Biochemist: The target is a DUF2316 domain-containing protein from an unclassified Enterococcus: MSLTPQEMQATRTSFQENITLLNQSFEEIAQALNTSAAYVQAVANLDAVHIEDPWILKNYLEGQLQHSGKKPIPFTALKGDFHQYWFLDSQRIESGKLERSN

The starting design is an 84-residue minibinder: GEEEEEEESELRREIREFFERKLRRAVKYLEEIEKNGDDEEAEELRREVEEIIKFAREALKNGNYTKETAKELTFFLFGMAMHQ

Here is the predicted structure of the unmutated complex.
Amino acid sequence: MSLTPQEMQATRTSFQENITLLNQSFEEIAQALNTSAAYVQAVANLDAVHIEDPWILKNYLEGQLQHSGKKPIPFTALKGDFHQYWFLDSQRIESGKLERSN
Amino acid sequence: GEEEEEEESELRREIREFFERKLRRAVKYLEEIEKNGDDEEAEELRREVEEIIKFAREALKNGNYTKETAKELTFFLFGMAMHQ
Repeated sequence: MSLTPQEMQATRTSFQENITLLNQSFEEIAQALNTSAAYVQAVANLDAVHIEDPWILKNYLEGQLQHSGKKPIPFTALKGDFHQYWFLDSQRIESGKLERSN
Repeated sequence: GEEEEEEESELRREIREFFERKLRRAVKYLEEIEKNGDDEEAEELRREVEEIIKFAREALKNGNYTKETAKELTFFLFGMAMHQ
């Protein structure tokens, strides 16, 4: 069953909350992930072309929060070991880079 | 302008490639399910993967690979991950 509108909004909210908690600008996040601020916003809004990219952003936010001693706000839709999902390119996710794509 | 047309062409190519990659993965995964499973859970998973294959094949055949259809496929795949 597809992701519901409520589940989509909860995921967007989780991205917003974690970005706010991290206190980095979209420009700072974009530089770390080798992309544009506009594309970081698109990924966080679930408008990315690559299904892997929300996982990349999530992993970055969680890693940075944990390094800063802050507790990440959990996600409901981007959970589990991404290596276990047949439809995900784990090499792309492990690269940790979004690359410019719009 | 020409720059806008080039950007739209590259985006459309990226979306086509997204559909092609996920179609290849879905077909490969369906073959694995058919080798290993014949119980009720395996049949349900097979049906879901077959729906993805049909959707992706129709999109590629008809040129219907757009931001909207890519999001449709993406959210179906996210739903599979979340609801397991």

How does it sit?

Structural biologist: All the structures and outcomes here are computed predictions, not measurements. The binder's helix 3 lays F75, L77, F78 and M82 across a largely hydrophobic surface that includes target L3, I51 and F87. Helix 1 meets the target loop carrying W86 and F87, while helix 2 touches target M1 and W86. Each trial edits the parent, the best design so far.

Biochemist: Would R25->A disrupt binding to the target?

Structural biologist: No, predicted binding looks undisturbed, and the parent stays. In helix 1, arginine hydrogen-bonds to the backbone of target W86 and L88 and rests against W86 and F87. Alanine keeps only the W86 packing, so those bonds seem dispensable.

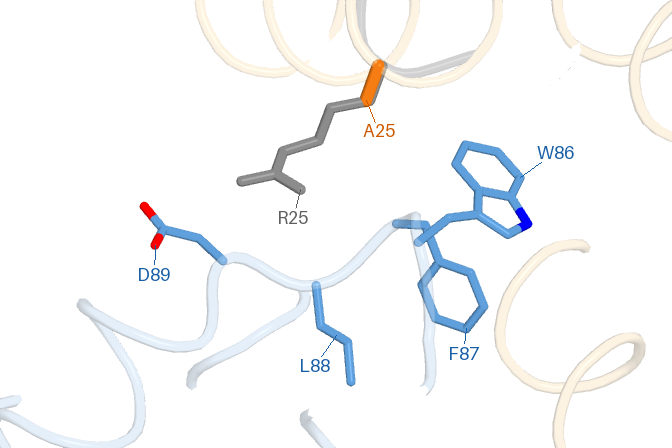
R25->A, with the old side chain gray, the new one orange, and target W86, F87, L88 and D89 blue. The close-ups each come from a single predicted structure, whose polar contacts are dashed; the text follows the consensus of the predictions, so the two can differ.

Biochemist: Could M82->W cost the binder some of its grip?

Structural biologist: Yes, the modelled grip loosens. Tryptophan keeps methionine's contacts with target L3, E7, T76 and A77 and adds a hydrogen bond to E7. But binder F75 and H83 lose hydrogen bonds to target S2 and M1, suggesting that the bulky ring unsettles its neighbours.

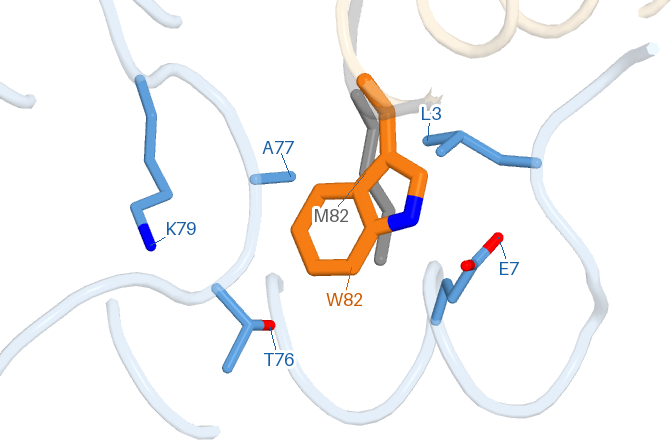
M82->W beside target L3, E7, T76 and A77.

Biochemist: Tell me if R25->K compromises binding.

Structural biologist: It doesn't; it strengthens predicted binding, and this becomes the parent. Lysine lies against target W86 and F87 without arginine's backbone bonds. Elsewhere, binder E14 gains a salt bridge to target R100, and binder F76 loses a hydrogen bond to target S2. The bridge may help, though the local contacts don't explain the gain.

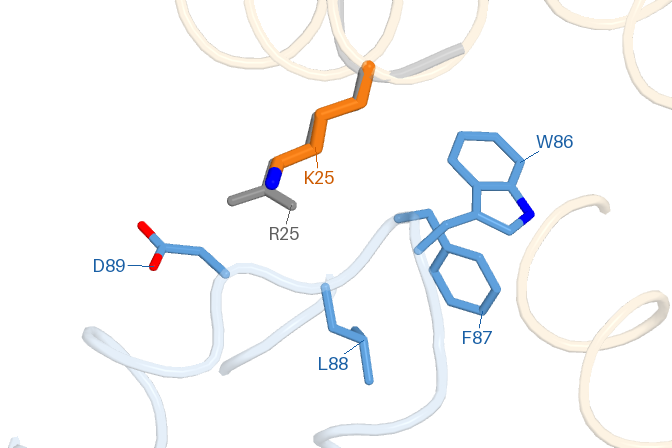
R25->K beside target W86, F87 and L88.

Biochemist: Would E7->R + V49->I + A81->L disrupt binding?

Structural biologist: Yes, binding is predicted to weaken. R7, in a binder loop, newly reaches target N102, while position 49 in helix 2 still only grazes target W86. In helix 3, L81 keeps alanine's contact with target Y85 but loses F87. Leucine may be too large there, but no single edit can be blamed.

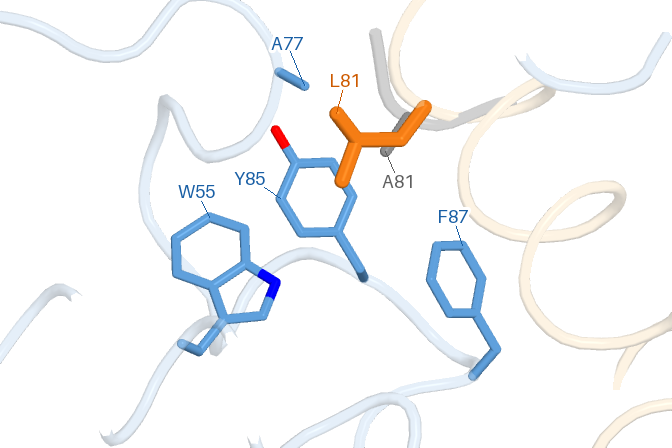
A81->L beside target W55, A77, Y85 and F87.

Biochemist: Could L77->Q loosen the grip?

Structural biologist: Yes, the predicted grip loosens sharply. Leucine nestles against target I51, W86 and F87, whereas with glutamine the binder cannot be placed reliably. Burying a polar amide among those hydrophobic groups is probably costly.

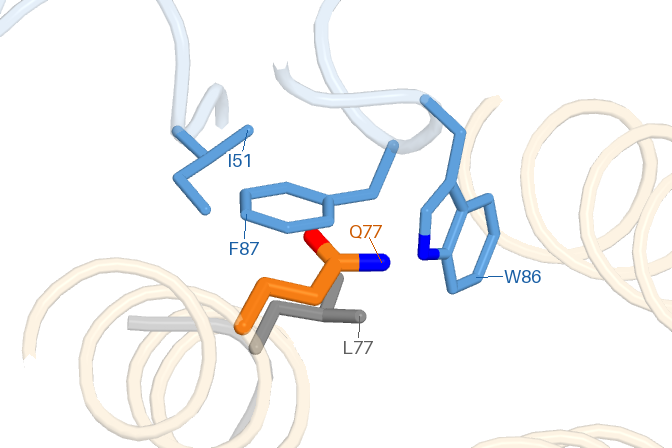
L77->Q beside target I51, W86 and F87.

Biochemist: Tell me if H83->Y compromises binding.

Structural biologist: Yes, computed binding is compromised. At the end of helix 3, tyrosine still touches target M1 and hydrogen-bonds to target E7, but lacks histidine's bond to the M1 backbone. Binder M82 also loses target A77. Histidine's smaller ring may be better at satisfying both polar partners.

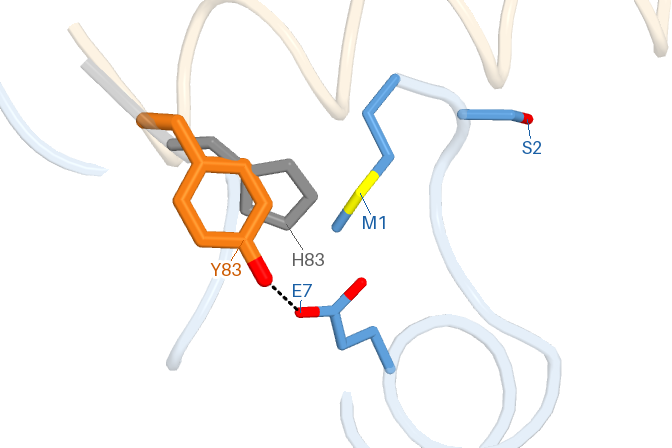
H83->Y beside target M1, S2 and E7.

Biochemist: Would G79->L disrupt binding?

Structural biologist: Yes, predicted binding is badly disrupted. This helix 3 glycine just brushes target M1, S2 and L3. Leucine reaches target T4, but binder F75 loses its backbone bond to target L3 and its contact with L46, and binder F18 leaves target I51. Having no side chain probably lets the target's N-terminus lie close.

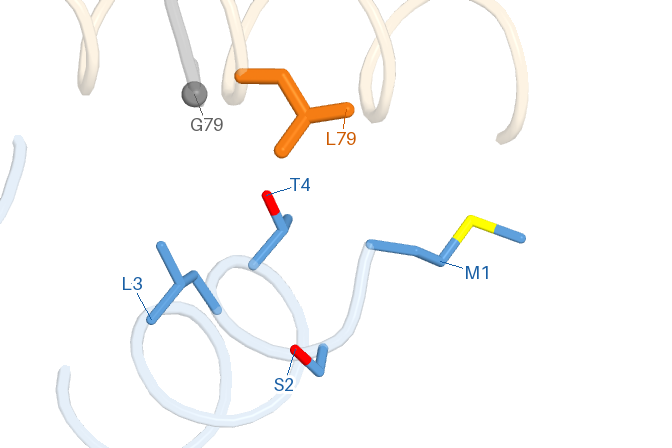
G79->L beside target M1, S2, L3 and T4.

Biochemist: Could L77->F cost the binder some grip?

Structural biologist: Yes, a great deal in the prediction. Phenylalanine meets target I51, W86 and F87 as leucine does, yet binder I52 loses W86 and binder A81 loses F87. The larger ring may wedge the surfaces apart, so being hydrophobic seems insufficient.

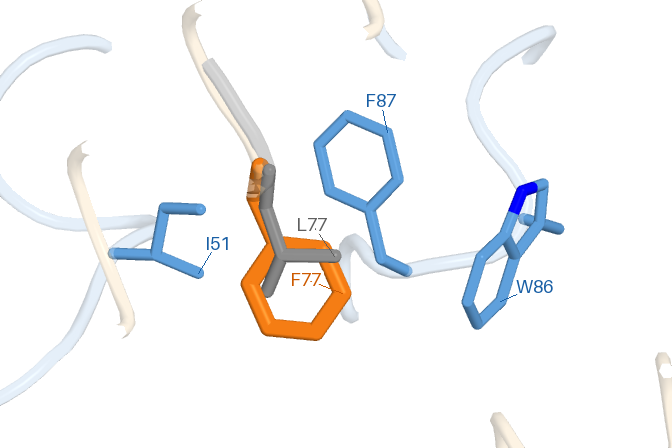
L77->F beside target I51, W86 and F87.

Biochemist: Tell me if M80->I compromises binding.

Structural biologist: Yes, modelled binding suffers. This helix 3 side chain trades target W86 for F87. Flexible methionine may follow the tryptophan's surface in a way that shorter, branched isoleucine cannot.

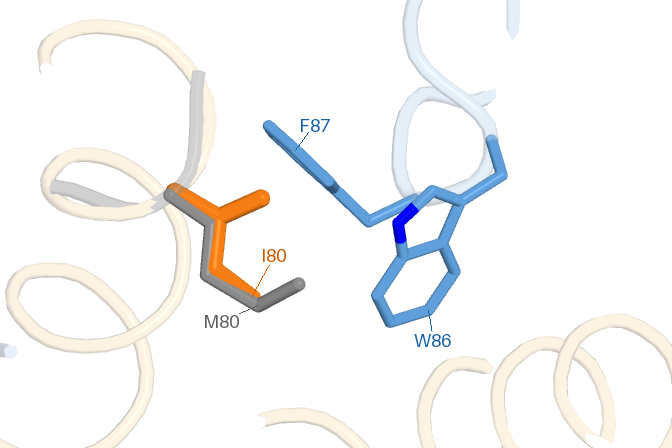
M80->I beside target W86 and F87.

Biochemist: Would Y29->L disrupt binding?

Structural biologist: Yes, binding is expected to weaken. Both side chains reach from helix 1 to target W86, and binder K25 even gains a hydrogen bond to the backbone of target L88. The contacts don't account for this decline.

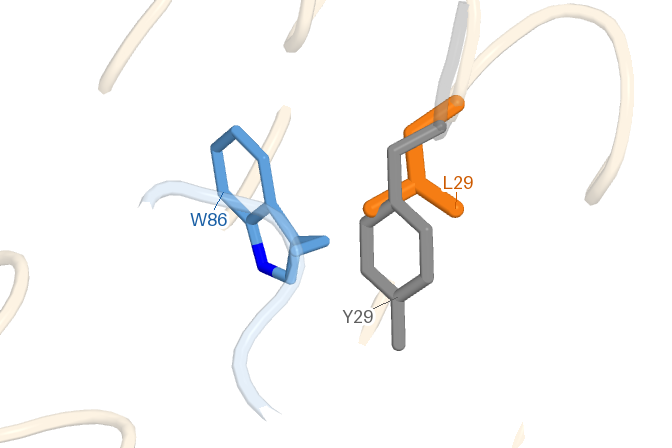
Y29->L beside target W86.

Biochemist: Could F18->M loosen the grip?

Structural biologist: No, the computed grip stays about as before, and the parent is kept. Phenylalanine in helix 1 leans on target H50 and I51, while methionine only skims V49 and H50. Binder I52 loses target W86, and binder H83 gains packing against target E7. The ring at 18 appears inessential.

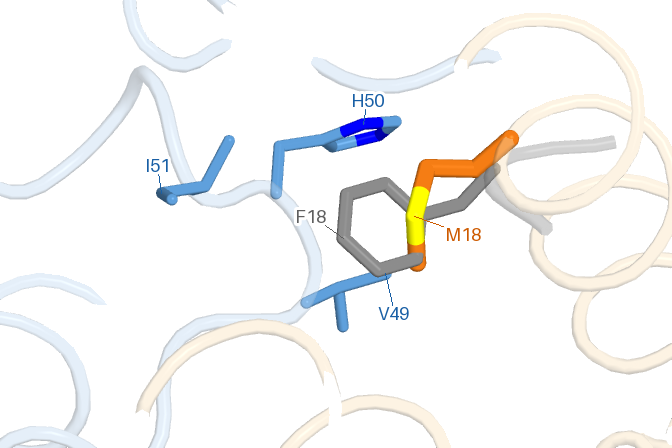
F18->M beside target V49, H50 and I51.

Biochemist: Tell me if L77->Y compromises binding.

Structural biologist: Yes, predicted binding is severely compromised. Leucine's fit against target I51, W86 and F87 gives way to no dependable arrangement of the complex. Tyrosine plausibly combines the drawbacks of phenylalanine's bulk and glutamine's polarity.

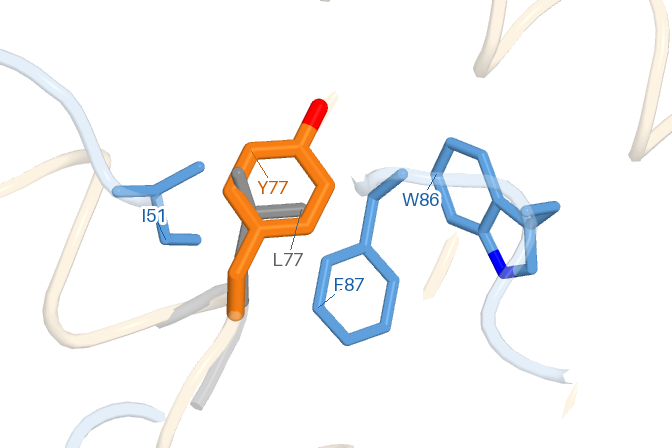
L77->Y beside target I51, W86 and F87.

Biochemist: Would F78->L disrupt binding?

Structural biologist: No, it enhances predicted binding and is carried into the parent. Leucine retains the contacts with target L3, I51 and the target's own L78, giving up P54. It may settle into this hydrophobic pocket more easily than a rigid ring.

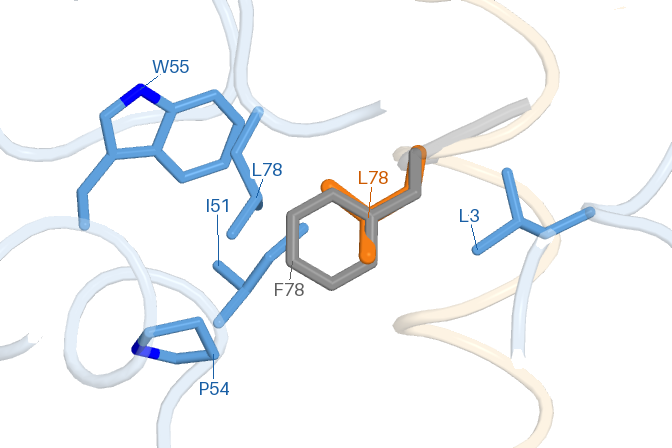
F78->L beside target L3, I51, P54, W55 and L78.

Biochemist: Could E48->P + F75->Y + L77->F cost the binder some grip?

Structural biologist: Yes, the modelled grip is far looser. P48 presses on target M1, which glutamate only grazes, but proline can strain helix 2. Y75 adds hydrogen bonds to target S2 and the L46 backbone while losing packing against L3. F77 keeps leucine's partners. That edit is very damaging alone in an earlier parent, so it is a likely contributor, though the others may hurt too.

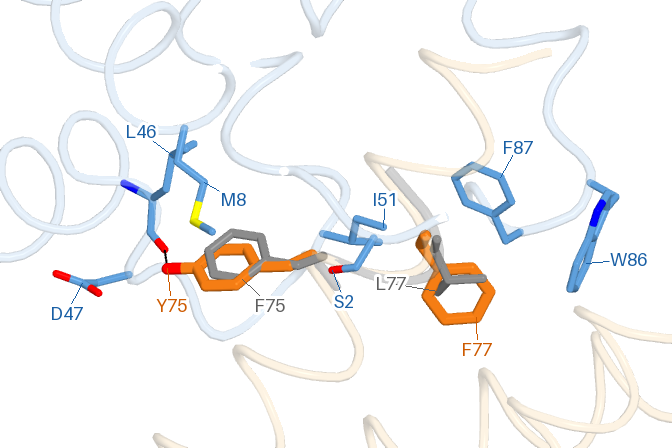
F75->Y + L77->F beside target S2, M8, L46, I51, W86 and F87.

Biochemist: Tell me if L78->V compromises binding.

Structural biologist: Yes, computed binding falls steeply. Valine touches target L3 and I51 but no longer target L78. Binder I15 and F18 pick up target V49, while binder E14 loses its bridge to target R100 and binder M82 loses target T76. Valine seems too short for the pocket, and the binder may shift as a result.

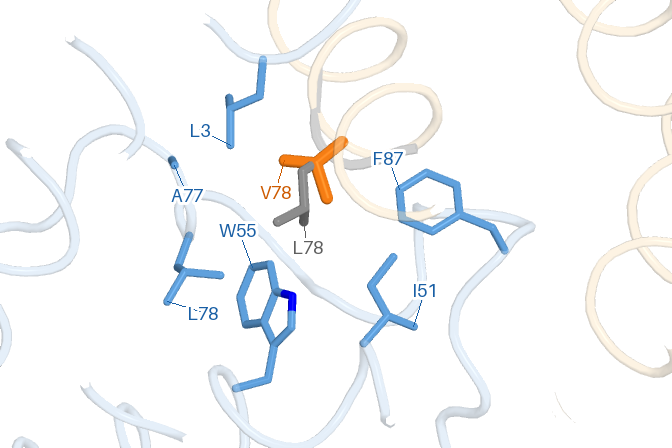
L78->V beside target L3, I51, W55 and L78.

Biochemist: Would I52->V disrupt binding?

Structural biologist: No, predicted binding looks undisturbed, so the parent stands. Valine still reaches target W86 from helix 2, although binder F18 loses target H50. Isoleucine's extra carbon apparently adds little.

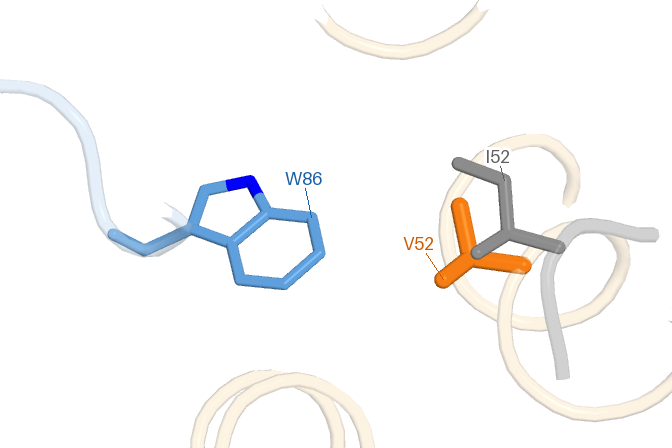
I52->V beside target W86.

Biochemist: Could K22->I + K25->L + Y29->E loosen the grip?

Structural biologist: No, the predicted grip tightens, making this the parent. I22 stays against target F87 but gives up lysine's salt bridge to target E52 and hydrogen bond to the F87 backbone. Binder R21 takes over both. L25 keeps target W86 and drops F87, while E29 touches W86 as tyrosine does. Binder M80 also gains a backbone bond to target M1. Helix 1 may benefit from covering the aromatic pair with hydrophobic side chains while arginine handles the polar contacts, but no edit can be credited alone.

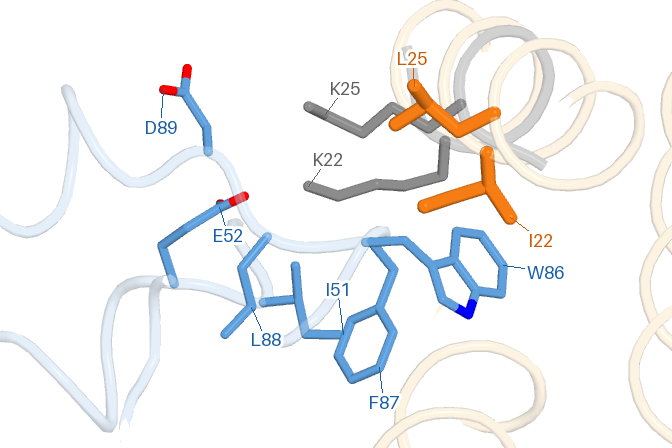
K22->I + K25->L beside target E52, W86, F87 and L88.

Biochemist: Which design is best overall?

Structural biologist: The one carrying K22->I + R25->L + Y29->E + F78->L, with position 25 passing through lysine. It has a confidently modelled interface and is predicted to bind far better than the start: GEEEEEEESELRREIREFFERILRLAVKELEEIEKNGDDEEAEELRREVEEIIKFAREALKNGNYTKETAKELTFFLLGMAMHQ

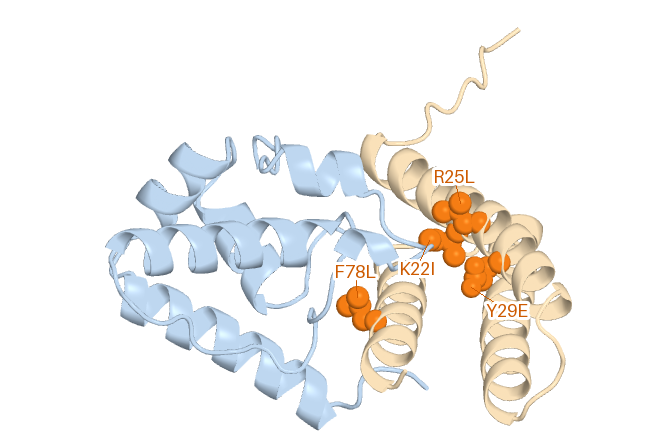
The final complex, with the target pale blue, the binder pale orange, and side chains that differ from the start as orange spheres.

Biochemist: What does this target want from a binder?

Structural biologist: The predictions favor a closely fitted hydrophobic face on helix 3. Leucine does best at binder 77, against target I51, W86 and F87, and at binder 78, against target L3, I51 and L78. Nearby on the binder, they favor glycine at 79 beside the target's N-terminus, flexible methionines at 80 and 82, and histidine at 83 linking target M1 and E7. Binder F75 and A81 complete that face, though neither is varied alone.

On helix 1, the favored combination sets I22, L25 and E29 against target W86 and F87, with salt bridges from binder R21 to target E52 and binder E14 to target R100. Binder positions 18, 25 and 52 tolerate some change. The predictions argue most strongly against polar or aromatic side chains at 77, shortening 78 to valine, and adding bulk at 79.